Client: Which surface does my binder cover on the DUF1273 domain-containing protein from Anaerotignum sp. MSJ-24?

The target sequence: MFVCCFTGHRDFDREKCPDTYLRLIEEIKKAYEVGCDYFITGAAKGLDYEASFAVNTLKADGFPIKLEAAVPYPQMINYYQCAYTILNSDVKIYLGKNYTKDIFHRRNRYMVDKSDVVIAVYDGRKSGGTYYTMKYAQKCGKKLVVINY

The starting minibinder, 69 residues long: NEREYLIQELRLLIKALKKAGWKVKVEKDGNVYFTSPKGKVIRMNLKELDRDEFKKLVKEIVEQILKEQ

Backbone model:
Amino acid sequence: MFVCCFTGHRDFDREKCPDTYLRLIEEIKKAYEVGCDYFITGAAKGLDYEASFAVNTLKADGFPIKLEAAVPYPQMINYYQCAYTILNSDVKIYLGKNYTKDIFHRRNRYMVDKSDVVIAVYDGRKSGGTYYTMKYAQKCGKKLVVINY
Amino acid sequence: NEREYLIQELRLLIKALKKAGWKVKVEKDGNVYFTSPKGKVIRMNLKELDRDEFKKLVKEIVEQILKEQ
Repeated sequence: MFVCCFTGHRDFDREKCPDTYLRLIEEIKKAYEVGCDYFITGAAKGLDYEASFAVNTLKADGFPIKLEAAVPYPQMINYYQCAYTILNSDVKIYLGKNYTKDIFHRRNRYMVDKSDVVIAVYDGRKSGGTYYTMKYAQKCGKKLVVINY
Repeated sequence: NEREYLIQELRLLIKALKKAGWKVKVEKDGNVYFTSPKGKVIRMNLKELDRDEFKKLVKEIVEQILKEQ
């Protein structure tokens, strides 16, 4: 088990939810302890950004881990949290050349398909990208770790 | 507080930029100079750091990287 990706809400903010952020750190360490040394963020705002910061904080603390930014399309760099994540990632993967209606869905499938573990930071809403990514992970038989907040 | 989170974000960004060939100089008056691999200088001041100034810095750095590619 070597690859872990993140899914979570665009409105997640570690300043507003510091205890949940600490749980995210703990789950990254647990994933590392069972063999995950490669982490994938969707490079969107909110949880994707905060997960990139968590991974990079652990890297700075000496964890031999890598971060991939799975970017839907290059113009995402115009959003500062995406730009920051790209600048701080070891690997950049662009799922498409431009926005299309399904590009975020394709990015989410790519991340889950590549991963052995999915860490979800989830507030219980039964719609949106996080909910559907969690369902896709379950359908694909991936290990799903849920941090409810 | 927001400033403490911004300083942490800035520290990690500086580390990433140095790995990418940027030079970063912090002066006693709070000025920070980011010098790109091709020599372009971007300046910010720590005393003025807030979320808007951080967003501006990230945007300028990205624009310069794309320009030099």

Consultant: Its two helices lie across a mostly helical patch. The target offers aromatic rings at Y49, F53, Y80 and Y84, aliphatic side chains at I77 and L87, and a charged loop carrying R14 and E15. Every structure and outcome here is a computed forecast, not a laboratory measurement.

Client: Each design edits the binder's best version so far, the incumbent. Is L13F an upgrade?

Consultant: No, it is predicted to be more of a sidegrade. Leucine in the first helix rests against the target's L87. Phenylalanine keeps that contact and reaches the target's Y84, while binder I65 also meets L87. Both side chains are hydrophobic, and the extra reach brings no evident benefit, so the starting design stays the incumbent.

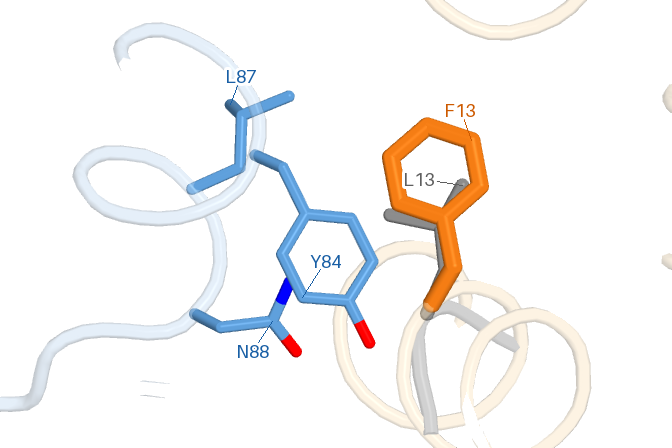
L13F beside the target's Y84, L87 and N88, with the old side chain gray, the new one orange and target residues blue. Throughout, dashed lines are the polar contacts of just the one model drawn; the discussion ignores those that don't recur across predictions.

Client: Is E2P harmful or helpful?

Consultant: Helpful, by the prediction. Glutamate at the start of the first helix only grazes the target's E15, whereas proline settles against it. The edit removes a negative charge near another negative charge, and proline is often comfortable in a helix's first turn. Either could explain the gain. The E2P design becomes the incumbent.

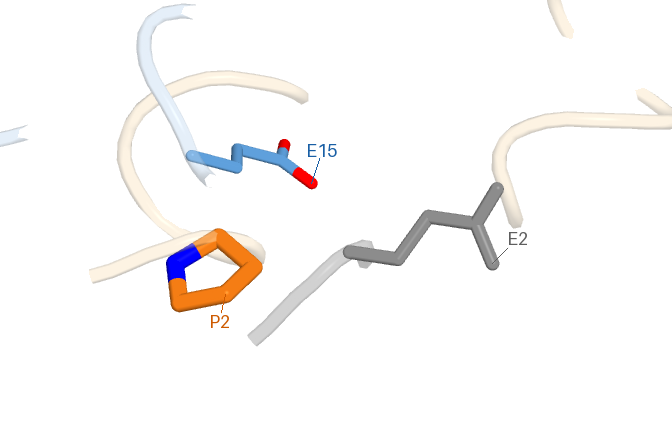
E2P next to the target's E15.

Client: Would you expect K15S to destabilise the binder–target complex?

Consultant: No, predicted stability stays about the same. Neither lysine nor serine at this first-helix position keeps up a contact with the target, so there seems to be little to lose by dropping the charge. The incumbent keeps K15.

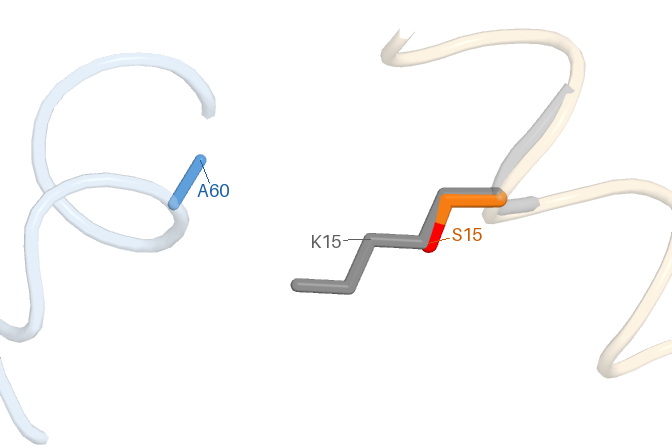
K15S with the target's A60.

Client: Suppose I say Q8M would impair recognition of the target. True?

Consultant: Not true; modelled recognition holds steady. Glutamine in the first helix lies against the target's F53, and so does methionine. The ring apparently accepts either flexible side chain, whether its tip is polar or greasy. Q8 stays.

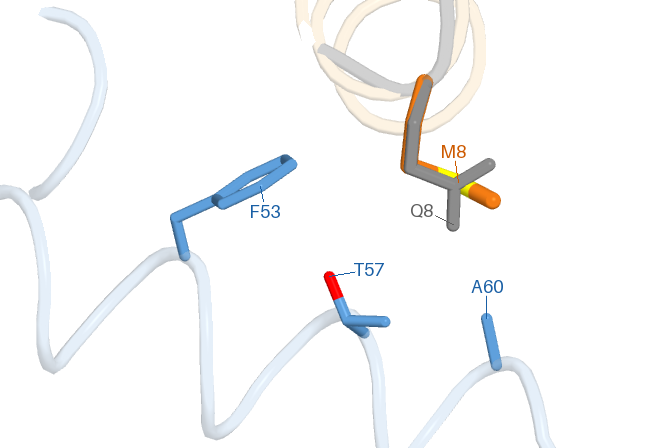
Q8M near the target's F53, T57 and A60.

Client: Is the K55Y variant a stronger binder than the incumbent?

Consultant: No, it is predicted to be much weaker. Lysine in the second helix leans on the target's Y80. Tyrosine does too, and even adds a hydrogen bond to it, so the contacts don't explain the drop. Perhaps a broad, rigid ring is awkward to fit here. The edit is left behind.

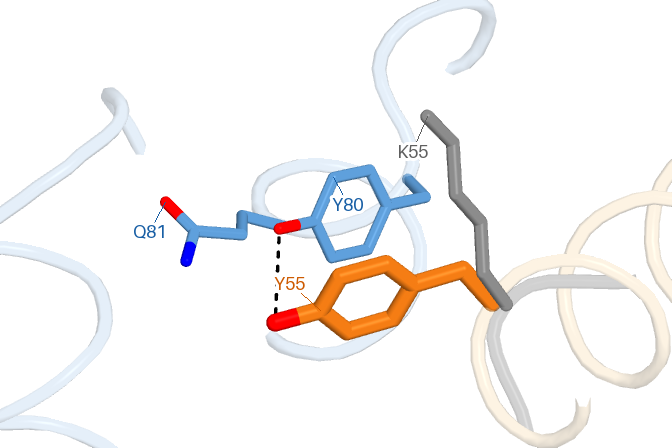
K55Y alongside the target's Y80 and Q81.

Client: How would K59M change the interaction with the target?

Consultant: It is expected to strengthen it. The binder's K59, in the second helix, has no lasting partner on the target. Methionine nestles against the target's N78 and Y80, and binder L13 regains its starting contact with the target's L87. An uncharged, flexible side chain probably covers this surface better than lysine, whose tip prefers water. The new incumbent carries E2P and K59M.

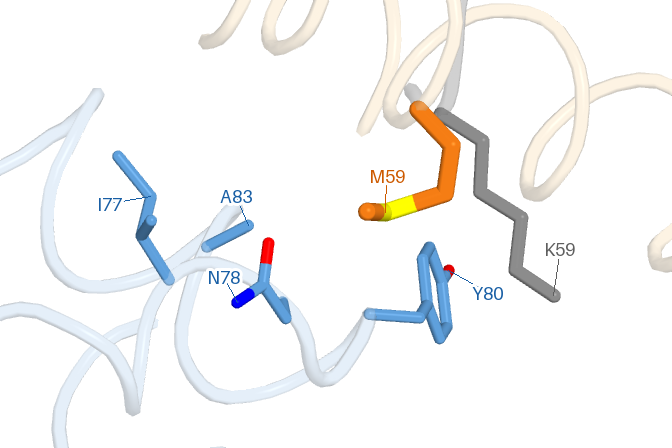
K59M among the target's I77, N78, Y80 and A83.

Client: With M59 in place, is L13F an upgrade?

Consultant: No, the prediction is again a sidegrade. As before, the ring adds the target's Y84 to leucine's contact with L87, and binder I65 comes against L87 too. In both backgrounds, touching more of the target fails to improve the design. L13 stays.

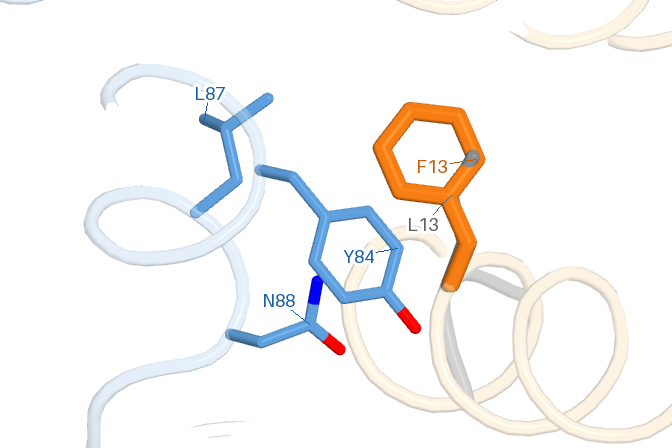
L13F with the target's Y84, L87 and N88.

Client: Does E9L hurt or help?

Consultant: It hurts badly, going by the prediction. Glutamate in the first helix forms a salt bridge with the target's R14, hydrogen bonds to Y49, and lies against F53 and Y84, with a backbone hydrogen bond to Y84 as well. With leucine, the binder can't be placed on the target with any confidence, so there are no new contacts to trust. Leucine offers neither charge nor side-chain hydrogen bonds, which suggests that this polar network anchors the complex. E9 stays.

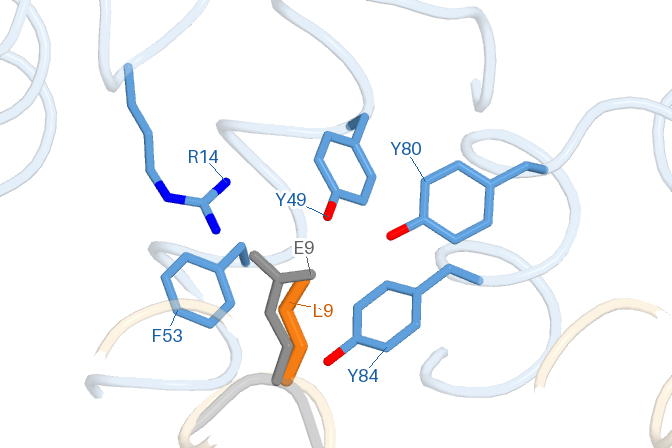
E9L, with the variant laid onto the earlier design's pose, among the target's R14, Y49, F53, Y80 and Y84.

Client: Should I expect L12A to destabilise the complex?

Consultant: Yes, the modelled complex is greatly destabilised. Leucine, about a helical turn beyond E9, fits against the target's F53 and N56. Alanine loses those partners and merely brushes the target's Y84 and N88. A methyl group is probably too small to fill the space, leaving hydrophobic surface uncovered. The incumbent keeps L12.

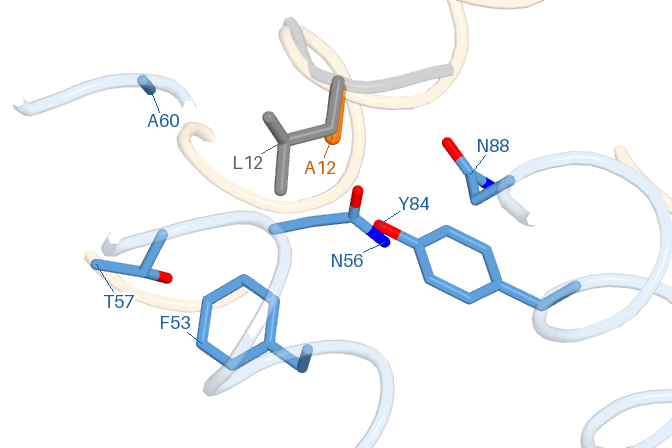
L12A amid the target's F53, N56, Y84 and N88.

Client: My claim is that V58A would impair recognition. True?

Consultant: True, predicted recognition is severely impaired. Both valine and alanine at this second-helix position touch the target's Y80, but things shift elsewhere. Binder P2 leaves the target's E15, L13 leaves L87, and V62 picks up A83. Binder K19 also moves away from the target's like-charged K59. I infer that valine's bulk helps seat both helices, so trimming it disturbs distant contacts. V58 stays.

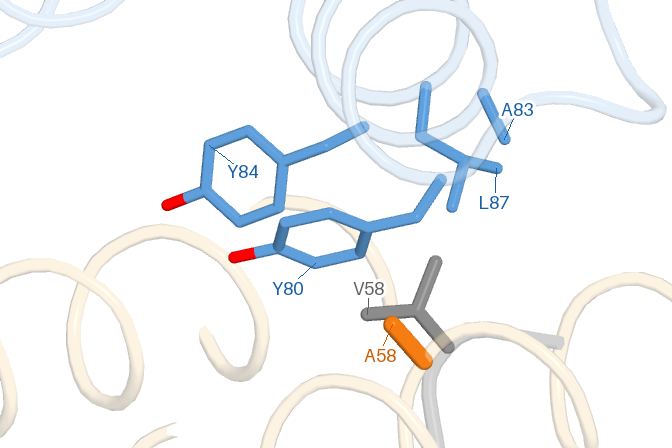
V58A facing the target's Y80, A83, Y84 and L87.

Client: Does Q8M make a stronger binder now that the incumbent has M59?

Consultant: No, the two are predicted to be equivalent. Methionine again takes over glutamine's contact with the target's F53 and adds no other. Greater hydrophobicity seems to earn nothing here, and Q8 remains.

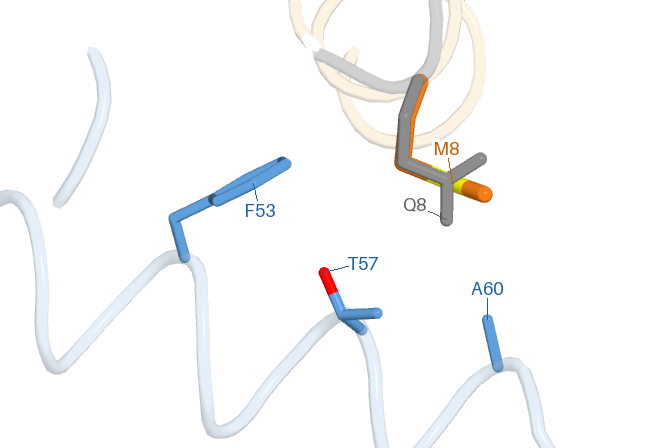
Q8M beside the target's F53, T57 and A60.

Client: What would K67A do to the interaction?

Consultant: It likely wouldn't change it, according to the prediction. This position lies near the end of the second helix, away from the target, and neither lysine nor alanine engages it. The incumbent is unchanged.

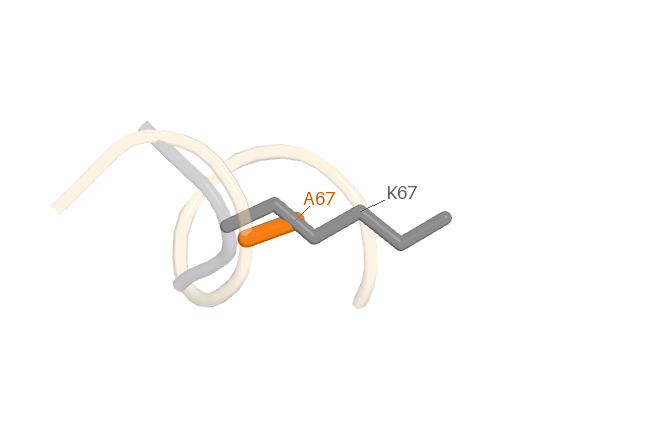
K67A, with no target residue close enough to be drawn.

Client: Does E9D count as an upgrade?

Consultant: No, it is a predicted downgrade. Aspartate keeps the salt bridge to the target's R14, the hydrogen bond to Y49 and the contacts with F53 and Y84, and adds another hydrogen bond to Y84. Meanwhile binder V58 gains the target's Y84 and L13 loses L87. The shorter acid may have to draw the binder into a less favorable position to reach the same partners. Alongside the far larger loss with leucine, this suggests that both charge and length matter. E9 stays.

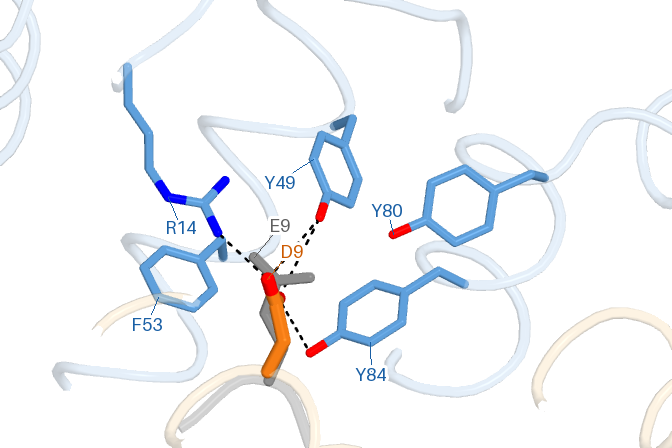
E9D surrounded by the target's R14, Y49, F53, Y80 and Y84.

Client: Is E53K helpful or harmful?

Consultant: Neither, as modelled. The binder's E53, in the second helix, holds no contact with the target, and neither does lysine. Even a charge reversal apparently goes unnoticed this far from the interface. The edit isn't carried forward.

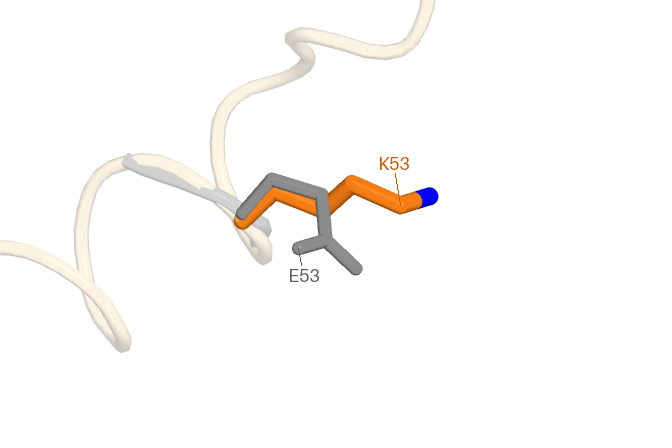
E53K, with no target residue near enough to show.

Client: Would R11K destabilise the complex?

Consultant: No, computed stability is essentially unchanged. The edit keeps a positive charge in the first helix, and neither arginine nor lysine has a persistent partner on the target. The incumbent keeps R11.

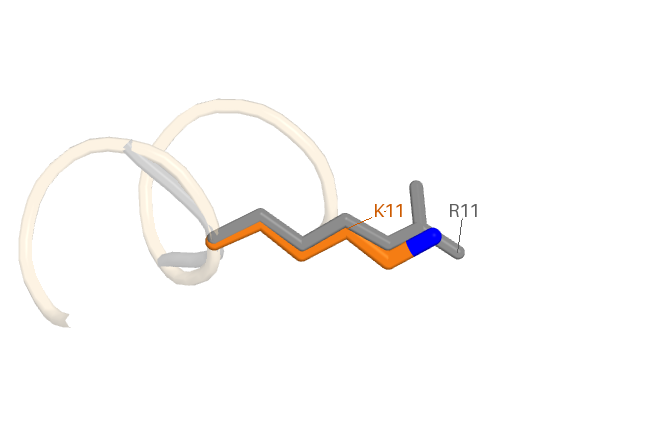
R11K, with no target residue within drawing range.

Client: Is it true that K55I would impair recognition?

Consultant: Not true; recognition is predicted to stay level. Isoleucine rests on the target's Y80 as lysine does. Elsewhere, binder Y5 meets the target's E15, E9 hydrogen bonds to Y80, and K19 forms a salt bridge with D90, all without net benefit. So the charge at position 55 looks dispensable, and tyrosine's trouble more likely comes from its size or shape. K55 stays.

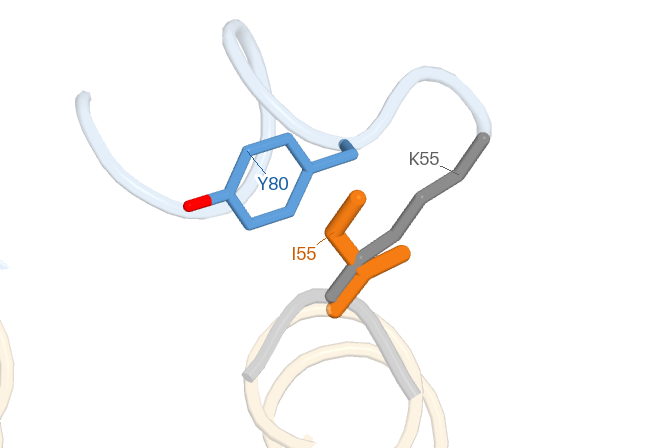
K55I against the target's Y80.

Client: Does the I61Q variant bind more strongly than the incumbent?

Consultant: No, its expected binding is far weaker. Isoleucine in the second helix only skims the target's L87. Glutamine loses that touch, and binder L13 also comes off L87. So light a contact hardly explains so large a drop. I61 may support the hydrophobic packing between the binder's helices, which a polar amide would unsettle. It stays in the incumbent.

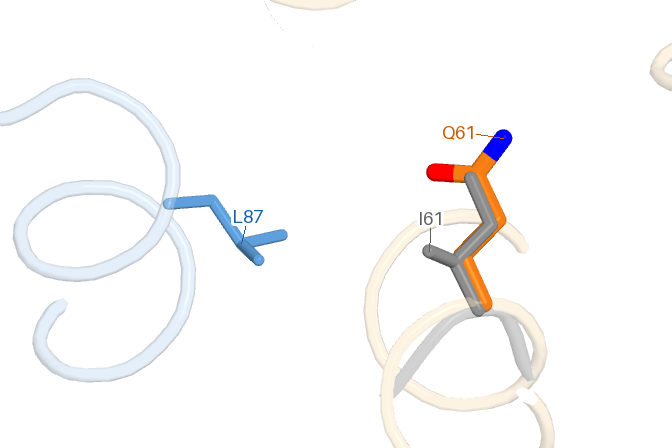
I61Q near the target's L87.

Client: How would R51I alter the interaction?

Consultant: It is predicted to weaken it. Arginine in the second helix makes a salt bridge with the target's E15 and a hydrogen bond to Y80, though it sits near the like-charged R14. Isoleucine just grazes Y80, and binder Y5 loses its contact with the target's Y21. The lost polar bonds seem to outweigh any relief from repulsion. R51 stays.

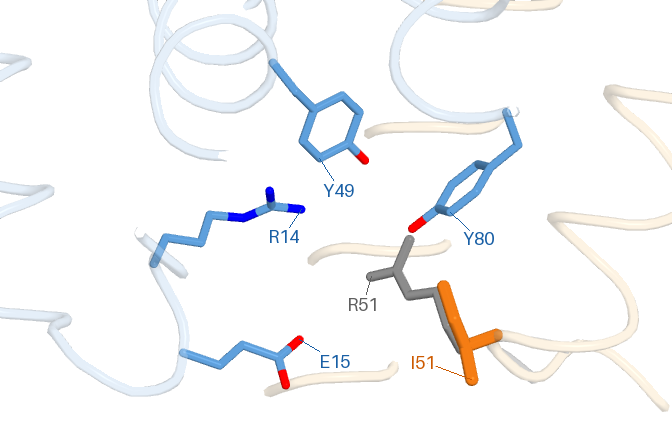
R51I with the target's R14, E15, Y49 and Y80.

Client: Which design comes out best overall?

Consultant: The one carrying E2P and K59M. It is predicted to be far better than the start, and its interface is modelled with confidence.

Its sequence: NPREYLIQELRLLIKALKKAGWKVKVEKDGNVYFTSPKGKVIRMNLKELDRDEFKKLVMEIVEQILKEQ

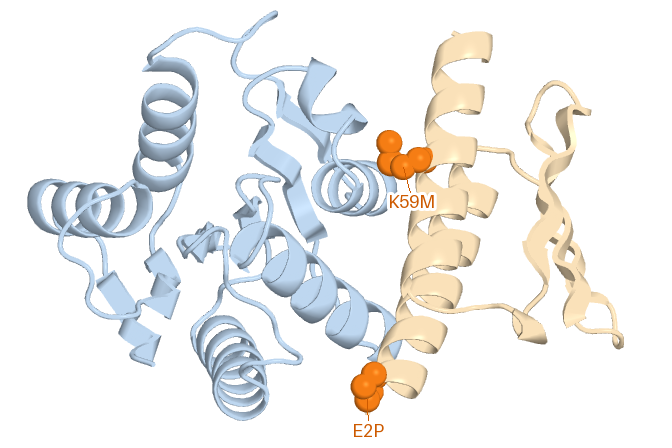
The whole final complex, with the target pale blue, the binder pale orange and the side chains changed by E2P and K59M as orange spheres.

Client: So what does this target want from a binder?

Consultant: The predictions favor a polar anchor with well-fitted hydrophobic side chains around it. Binder position 9 wants glutamate, which reaches the target's R14 and Y49, and position 51 does better with arginine, which engages E15 and Y80. Leucine at 12 covers the target's F53 and N56, valine at 58 sits on Y80, and isoleucine at 61 probably supports the binder from within. Proline at 2, beside the target's E15, and methionine at 59, against N78 and Y80, both improve on charged residues. Binder Y5, F54 and V62 also line the interface, but no edit tests them.

There is room for glutamine or methionine at 8, leucine or phenylalanine at 13, and lysine or isoleucine at 55, while the edits at 11, 15, 53 and 67 make little difference. The predictions argue against shortening or removing the acid at 9, shrinking 12 or 58 to alanine, making 61 polar, putting tyrosine at 55, or giving up the polar bonds at 51.